The target is the putative endonuclease-reverse transcriptase of Panstrongylus lignarius (Triatominae).

Target sequence: MKKISTLRIKAKFFSISLINVHAPTEDKDEEVKDEFYGQLEAVYDSIPSNDIKIVLGDFNAKLGQEESYRPFLGRHSLHEISNENGMRMIDFAISKNMSIRSTQFPHKNIHKETWRTPDGLRENQIDHVMIDFRHASDICDVKSCRGADGDSDHNLVRIMYRQRISLNKRKLGTVEKKWNIEKLKLDEKCRENISRK

Starting nanobody (VHH), numbered sequentially: QVQLVETGGGLVQAGGSLRLSCAASGSTSGIYAMGWFRQAPGKEREFVATIYVVPDFTYYADSVKGRFTISRDNGKNMVYLQMHSLKPEDTAIYYCAALVRLGRTRSRLYVYWGQGTQVTVSS

Folding the sequences together gives this model.
Amino acid sequence: MKKISTLRIKAKFFSISLINVHAPTEDKDEEVKDEFYGQLEAVYDSIPSNDIKIVLGDFNAKLGQEESYRPFLGRHSLHEISNENGMRMIDFAISKNMSIRSTQFPHKNIHKETWRTPDGLRENQIDHVMIDFRHASDICDVKSCRGADGDSDHNLVRIMYRQRISLNKRKLGTVEKKWNIEKLKLDEKCRENISRK
Amino acid sequence: QVQLVETGGGLVQAGGSLRLSCAASGSTSGIYAMGWFRQAPGKEREFVATIYVVPDFTYYADSVKGRFTISRDNGKNMVYLQMHSLKPEDTAIYYCAALVRLGRTRSRLYVYWGQGTQVTVSS
Repeated sequence: MKKISTLRIKAKFFSISLINVHAPTEDKDEEVKDEFYGQLEAVYDSIPSNDIKIVLGDFNAKLGQEESYRPFLGRHSLHEISNENGMRMIDFAISKNMSIRSTQFPHKNIHKETWRTPDGLRENQIDHVMIDFRHASDICDVKSCRGADGDSDHNLVRIMYRQRISLNKRKLGTVEKKWNIEKLKLDEKCRENISRK
Repeated sequence: QVQLVETGGGLVQAGGSLRLSCAASGSTSGIYAMGWFRQAPGKEREFVATIYVVPDFTYYADSVKGRFTISRDNGKNMVYLQMHSLKPEDTAIYYCAALVRLGRTRSRLYVYWGQGTQVTVSS
């Protein structure tokens, strides 16, 4: 199974590169996690600098609410304390100047939970989205949707995206695109075909 | 492996000014950001300000915006908190903190803390 896939969406003014991830689980060896983030960095660095870059998917990472990581980490995570995968994700976000938008919006816990443990006893938030900090306001909301996909142990994550074009003061126009990335957790076959482009 | 020493605390009248300094020593090459937190008696420690090296920017708690300025020297070994228009509610122990990345490609973030310096604002 391919762990990192990309999709580039051409838009009138800016292209958007989506980098979809399926990170190693928390119990994997440090070497496996290091290899994943090395590959992610290589993919990220290969994308044209002018693209709006969004990294999203299953990070297998619990992100907390630790104040020391502001403004990259928000205060609205389901969990209070980041686990090891969470710390790796935060490090990547800071190093690439990315906002972790899944932690930035106040919602009820039922709209933050993205995955149910196999024993059915706990719900976790391990699916996330981050974006270039310069374009952070383009993502207007991130919310999990319970019951939207009965075939998965993951909840659907809805990302409300509106491309904001900031013109210098001599261009008074603004162009807004409202773009929803619903069904981020589409079946694996669909995603793999896109990533092989 | 990073030691932080805060200086500059003291007693000051409301409306006055004070400048805190934090010197980092030890294995400082991995420092990513430095910042200030504070803890008033009977309260939890709260964020005040952070300055990042990469990316190069600052971030402030709402309660201090416009009154406090964080800065660093070019070597990132010294961080300063310039405080103006001080209020009695700014009374706290002020802690310097450093975010340290321990590896180039497989880093983990660690937070190191100083021992704190007392700031007391009298009315």

All structures and binding effects described here are computed predictions, not measurements.

## Trial 1: Y59D

The predicted affinity of the Y59D variant comes out behind that of the starting design, which remains the current lead. The change replaces an aromatic ring in CDR2 with a short, negatively charged side chain. Neither design can be placed reliably on the target, so contacts cannot explain the loss.

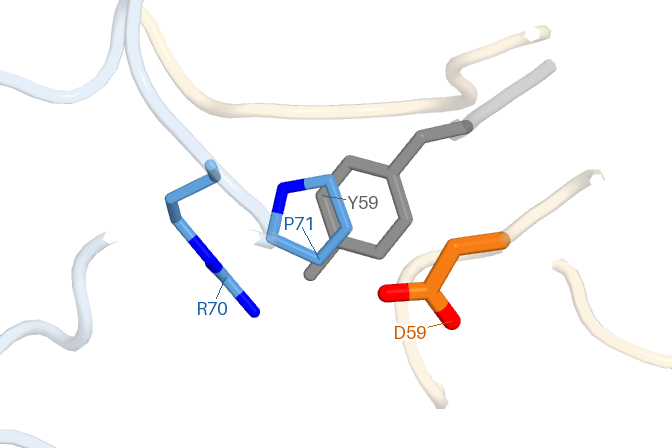
Y59D near target R70 and P71, with the old side chain in gray, the new one in orange and target residues in blue. The close-ups each come from a single predicted structure, whose polar contacts are dashed; only those that persist from model to model count as bonds in the text.

## Trial 2: G30S and F57P

In the computational screen, G30S with F57P leaves binding about the same, and the pair is not kept. Both changes restrict backbone freedom, in CDR1 and CDR2 respectively, and proline also removes an aromatic ring. The binding mode remains uncertain.

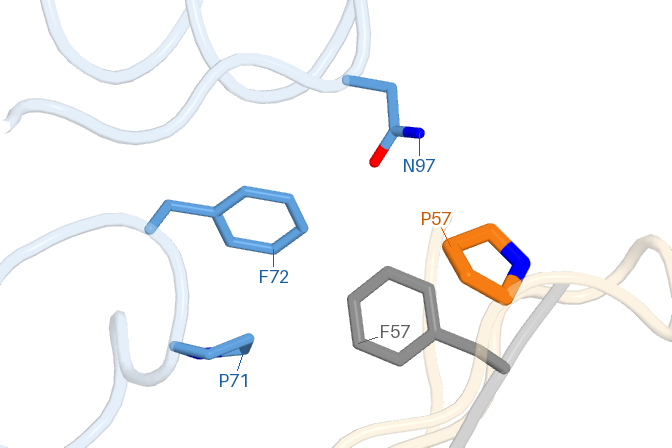
F57P with target P71, F72 and N97.

## Trial 3: L99T, S107W and L109G

Together, L99T, S107W and L109G are expected to weaken binding and are dropped. CDR3 gives up two leucines and gains a bulky indole. Lost hydrophobic packing is a possible cause, but neither design gives a dependable complex in which to check this.

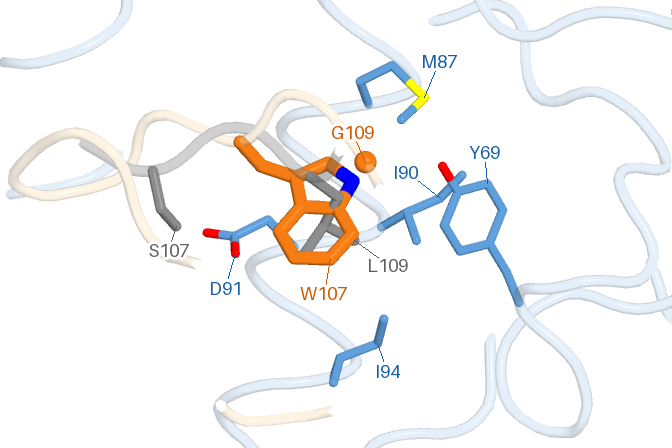
S107W and L109G with target Y69, M87, I90, D91 and I94.

## Trial 4: Y32R, G103R and T105S

With Y32R, G103R and T105S, modelled affinity comes out ahead, and this variant becomes the current lead. A defined binding mode appears, in which R32 of CDR1 forms a salt bridge with D91 on a target helix. In CDR3, R103 makes no consistent contact and S105 only grazes target D34. The salt bridge, which tyrosine cannot make, is a plausible contributor, although no change is tested alone.

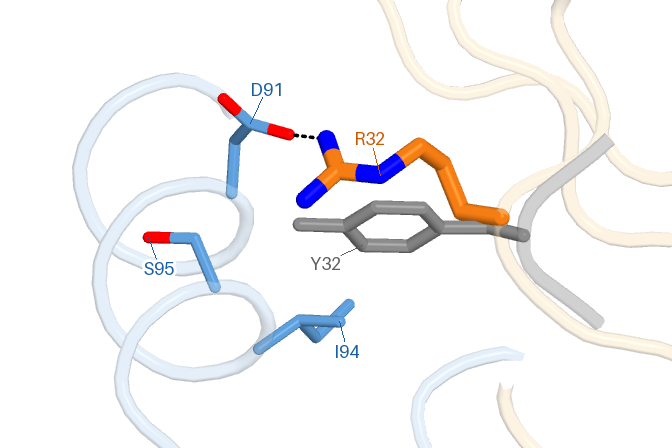
Y32R with target D91, I94 and S95.

## Trial 5: R32N and S105R

The calculations for R32N with S105R predict weaker binding, so the current lead stands. Asparagine is short and neutral and cannot reproduce the salt bridge to target D91. Arginine at binder position 105 could in principle pair with target D34, but the variant has no well-defined placement. Either change could be responsible.

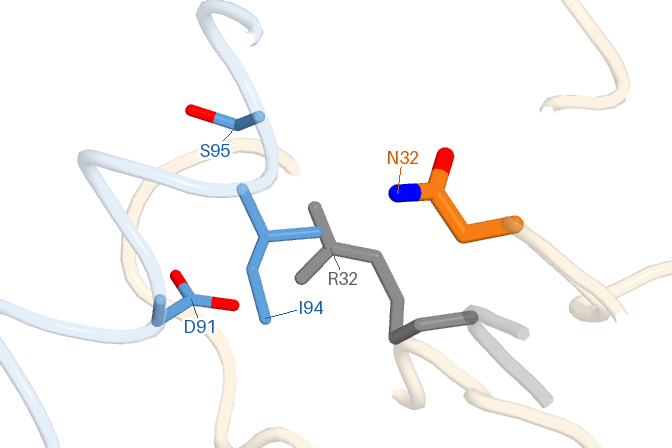
R32N with target D91, I94 and S95.

## Trial 6: S107G and V111T

The CDR3 changes S107G and V111T are expected to strengthen binding, and both enter the current lead. Binder S107 rests against target R88, whereas G107 only skims M87, R88 and D91. Binder position 111 brushes target S68 before and after. These contacts do not explain the gain, though glycine may let the loop settle more easily against the helix.

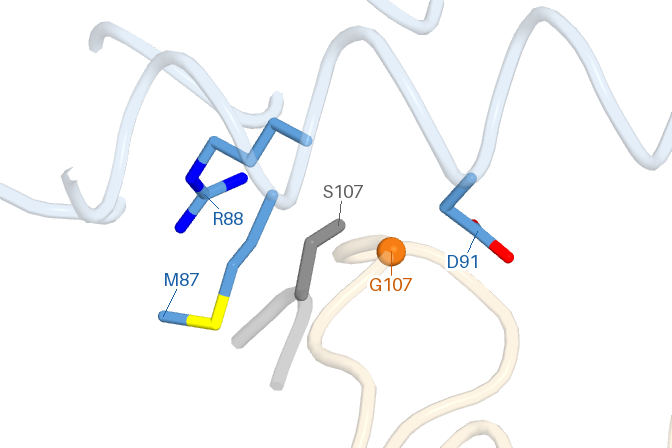
S107G with target M87, R88 and D91.

## Trial 7: Y52M and P55N

The predicted affinity with Y52M and P55N comes out roughly even with the current lead, which is retained. In CDR2, Y52 hydrogen-bonds to the backbone of target R70 and lies against P71, F72 and I94. Methionine keeps only the F72 and I94 contacts, and binder N55 meets target N97 more loosely than proline does.

The nanobody also moves. Its F57 and Y59 leave target P71 and R70 respectively, while framework R45 forms a salt bridge with target E67 and framework F47 meets target R70. These gains may offset the losses.

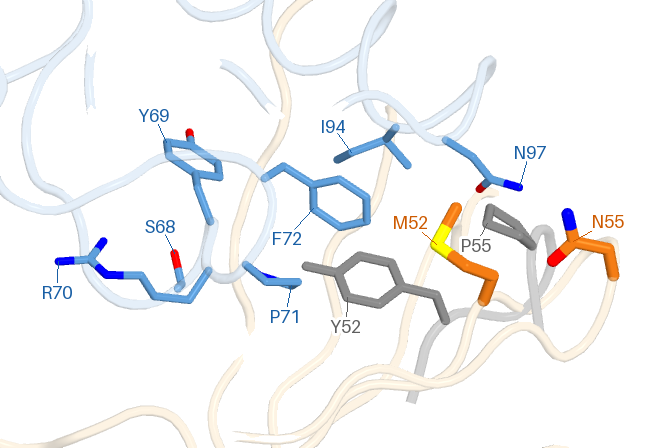
Y52M and P55N with target S68 to F72, I94 and N97.

## Trial 8: R32Y and G107L

In the computational screen, R32Y with G107L weakens binding, and neither is kept. The restored tyrosine contacts target I94 but gives up the D91 salt bridge and the S95 contact. Leucine adds a nonpolar group against the charged target residues R88 and D91. The binder shifts, gaining framework contacts with target E67 and R70 but losing CDR2 contacts, including the Y52 hydrogen bond. Lost charge pairing and added bulk may both contribute.

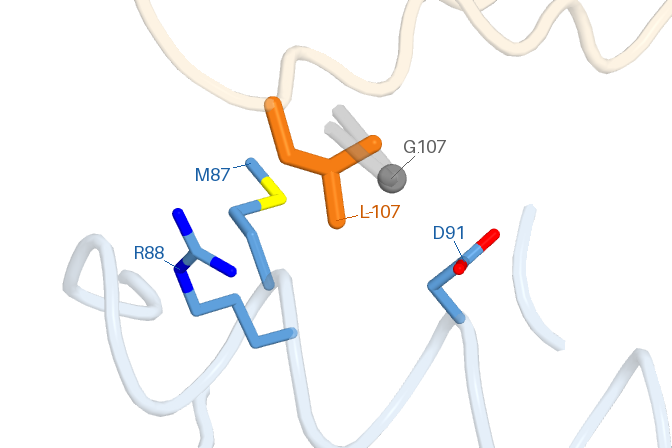
G107L with target M87, R88 and D91, with the earlier binder superposed on the new pose.

## Trial 9: R101H and R106N

R101H and R106N together are expected to weaken binding and are set aside. In the current lead, these CDR3 arginines form salt bridges with target D91 and E30 respectively. H101 finds no lasting partner, and N106 keeps only a backbone hydrogen bond to target R88. The result suggests that this acidic surface favors long, positively charged side chains.

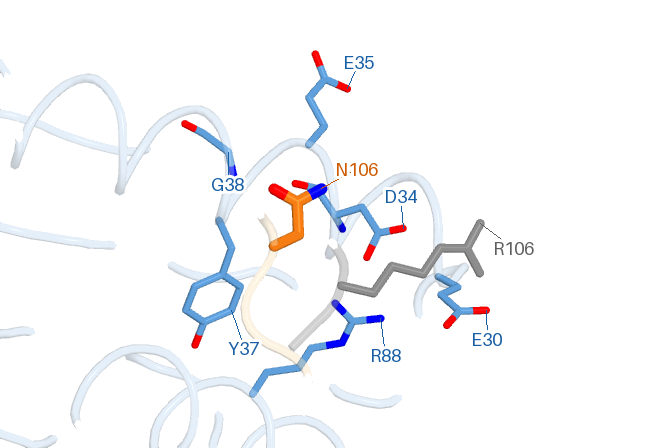
R106N with nearby target residues, including E30, D34 and R88.

## Trial 10: Y52F

The modelled affinity of the Y52F variant falls far behind the current lead, and the change is rejected. Only a hydroxyl is removed, yet the complex is no longer well defined. An aromatic ring here may depend on the hydrogen bond to the target R70 backbone to seat it. That bond is not a general requirement, since the methionine variant in trial 7 does without it in a shifted orientation.

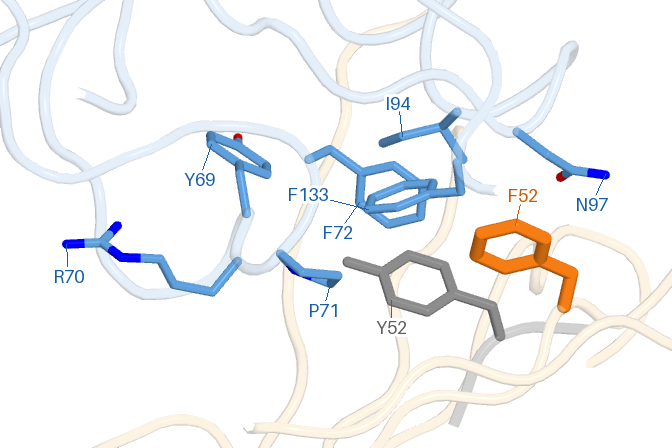
Y52F with target Y69 to F72, I94, N97 and F133.

## Trial 11: Y52Q, L99T and R103S

The calculations for Y52Q, L99T and R103S predict much weaker binding, leaving the current lead in place. The changes remove the tyrosine at the target's R70 to F72 loop, a leucine lying against target Y69, and an arginine that in the current lead pairs with target E30. The variant has no reliable orientation, and the loss cannot be assigned to one change.

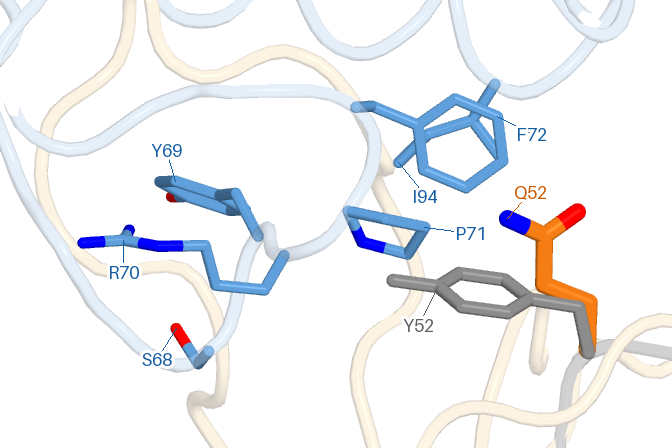
Y52Q with target S68 to F72 and I94, with the variant superposed on the earlier pose.

## Trial 12: Y59Q, L99F and R106L

Y59Q, L99F and R106L are together expected to weaken binding greatly, and none is carried forward. Glutamine replaces a ring that covers target R70 and P71, phenylalanine enlarges the side chain facing target Y69, and leucine cannot maintain the salt bridge to target E30. With no trustworthy model of the new complex, their separate effects are unknown.

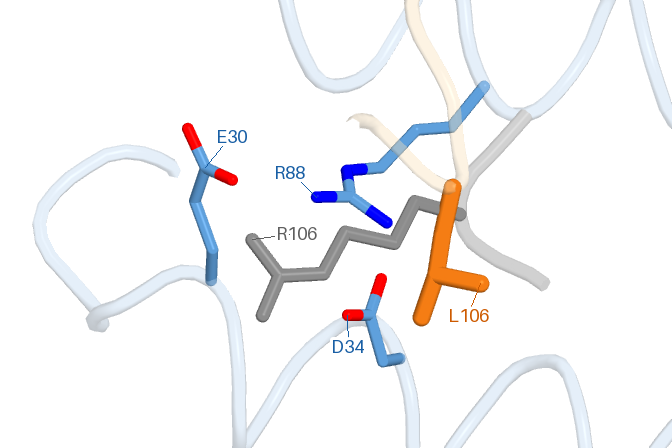
R106L with target E30, D34 and R88, with the variant superposed on the earlier pose.

## Trial 13: V54I and S105H

With V54I and S105H, predicted affinity trails the current lead, which stays. In CDR2, the larger isoleucine loses valine's light contact with target I94, while H105 in CDR3 only grazes target D34 and R88. Binder F47 gains contact with target R70, but binder P55, F57 and Y59 lose their packing against N97, P71 and R70 respectively. The extra bulk may unsettle CDR2.

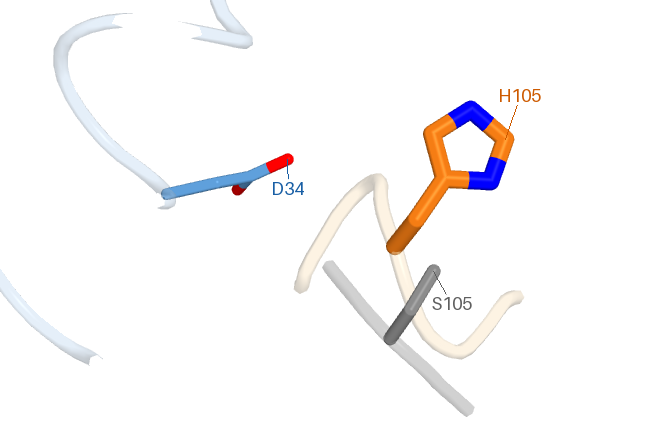
S105H with target D34, with the earlier binder superposed on the new pose.

## Trial 14: Y59L

In the computational screen, Y59L weakens binding and is not adopted. Tyrosine lies against target R70 and P71, whereas leucine meets P71, F72 and F133 as the binder shifts. The framework gains contacts with target E67 and R70, but binder Y52 loses its hydrogen bond, and P55 and F57 lose packing. Hydrophobic character alone seems insufficient here, perhaps because tyrosine helps position the rest of CDR2.

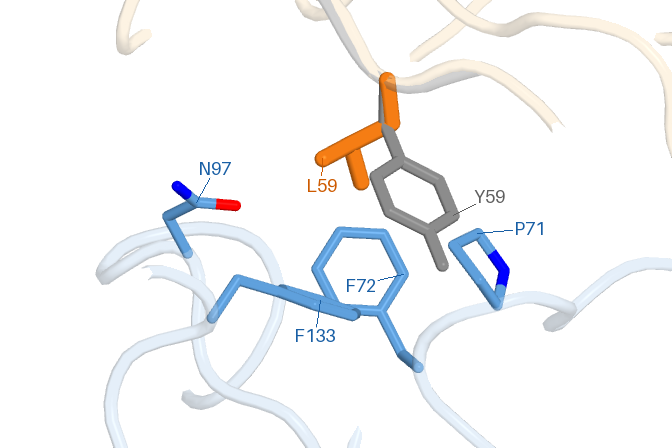
Y59L with target P71, F72, N97 and F133, with the earlier binder superposed on the new pose.

## Trial 15: Y52Q and P55F

Y52Q with P55F is expected to strengthen binding, and this variant becomes the current lead. In a shifted orientation, binder Q52 hydrogen-bonds to target N97 in place of the R70 backbone and sits against P71, F72 and F133. Binder F55 keeps proline's contact with target N97 and extends to F133 and R134. Binder R32 also reaches target F72, and binder F47 and T50 meet target R70.

Glutamine's polar tip and the broad phenyl ring plausibly suit this mixed surface. Y52Q also appears in the much poorer variant of trial 11, so the accompanying changes matter.

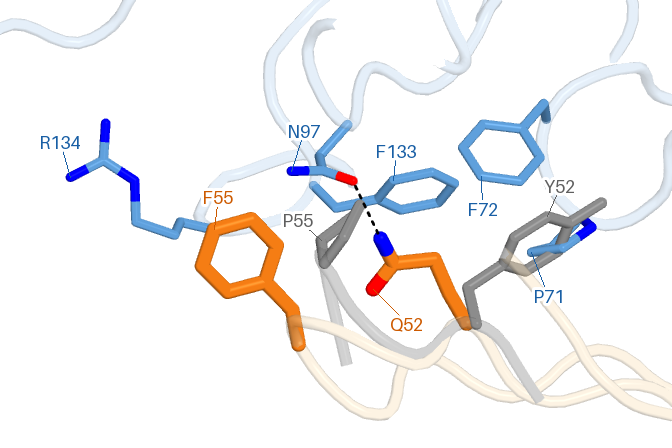
Y52Q and P55F with target P71, F72, N97, F133 and R134, with the earlier binder superposed on the new pose.

## Trial 16: R101N, R106K and L109I

The computed affinity with R101N, R106K and L109I comes out far behind the current lead, and the set is discarded. Binder R101 forms a salt bridge with target D91 and lies along I94 and S95, whereas asparagine merely brushes S95. At binder position 106, the salt bridge, now with target D34, fades to a marginal contact. Binder I109 keeps target D91 and I94 but loses Y69. Elsewhere, binder A33 gains target F72 and binder F57 loses P71. Weakening several CDR3 anchors at once probably explains the size of the drop.

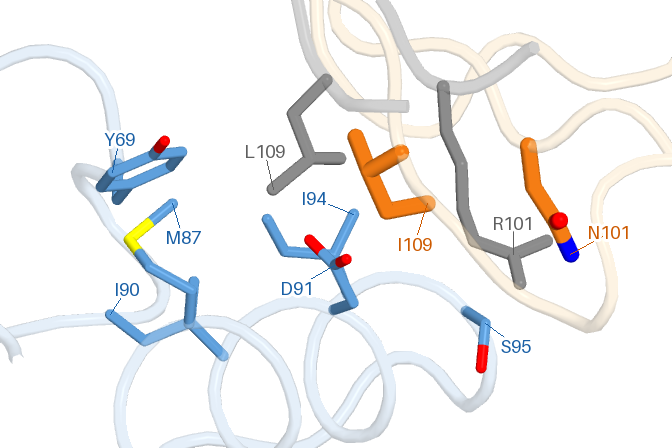
L109I and R101N with target Y69, M87, I90, D91, I94 and S95.

## Trial 17: V54A and F55I

The calculations for V54A with F55I predict weaker binding, so the current lead is unchanged. Both original CDR2 side chains press against target N97. Alanine scarcely reaches it, and isoleucine retains only target F133 and R134. The smaller pair probably covers this patch less well.

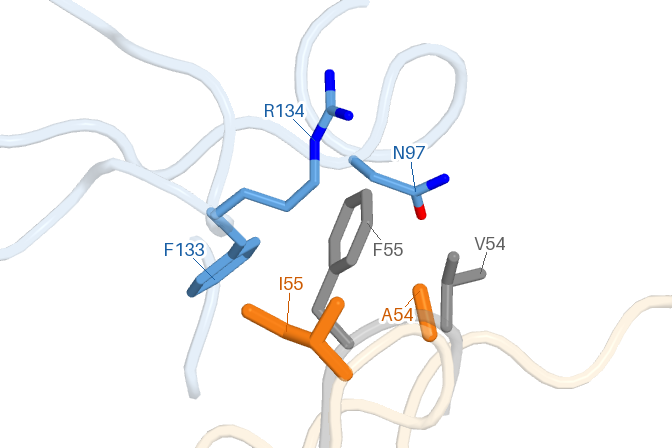
F55I and V54A with target N97, F133 and R134.

## Trial 18: R106K

R106K alone is expected to strengthen binding and is carried forward. Both side chains form a salt bridge with target D34, but arginine also lies close to the positively charged target R88. Lysine appears to keep the attraction while easing that repulsion. The binder shifts as well: its R32 leaves target F72 and regains the D91 salt bridge, its F37 meets target S68, and its R45 settles against target E67 as F47 leaves it. This suggests that the loss in trial 16 arises from the other changes or from their combination with lysine.

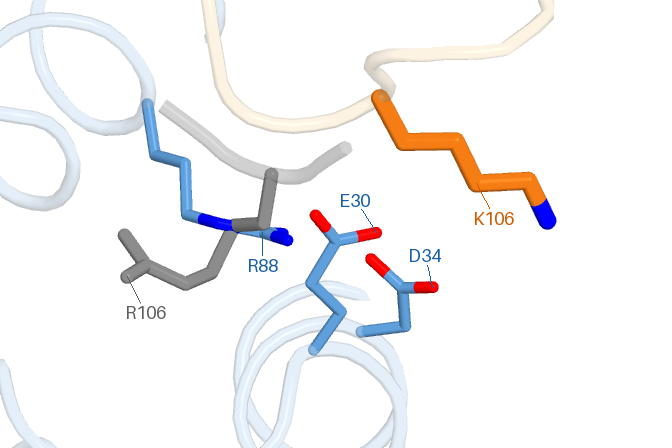
R106K with target E30, D34 and R88, with the earlier binder superposed on the new pose.

## Final design

The best design is the trial 18 variant, predicted to bind far better than the start. It carries Y32R, Y52Q, P55F, G103R, T105S, R106K, S107G and V111T.

Final sequence: QVQLVETGGGLVQAGGSLRLSCAASGSTSGIRAMGWFRQAPGKEREFVATIQVVFDFTYYADSVKGRFTISRDNGKNMVYLQMHSLKPEDTAIYYCAALVRLRRSKGRLYTYWGQGTQVTVSS

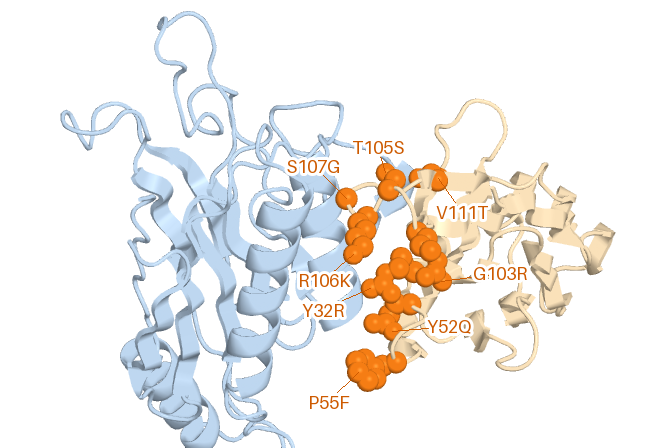
The final complex, with the target in pale blue, the binder in pale orange and side chains that differ from the start as orange spheres.

## What the predictions favor

Along the target's acidic helices, the predictions favor long, positively charged side chains. In the final model, binder R32 and R101 pair with target D91, K106 with target D34, and the untested R108 with target E84. Lysine is preferred to arginine at 106, probably because target R88 is nearby.

Hydrophobic and aromatic residues carry much of the remaining interface. Binder L99 and L109 cover target Y69, with L109 also reaching M87 and I90. Binder Y59 spans target P71, F72 and F133 and hydrogen-bonds to N97. Framework F37, R45, F47 and W113 engage target E67, S68, R70 and P71, although none is varied.

Two further preferences are supported only as pairs. One is glycine at 107 with threonine at 111, which ends up hydrogen-bonded to target S68. The other is glutamine at 52 with phenylalanine at 55, although in the final model Q52 bonds to the backbone of target I94 and F55 is no longer among the main contacts.

The predictions disfavor phenylalanine at 52 and aspartate or leucine at 59, each tested alone. Variants that remove the charge at 32, 101 or 106, replace leucine at 99 or 109, or add bulk at 105 or 107 also fare worse, but that evidence comes from combined changes and is less certain.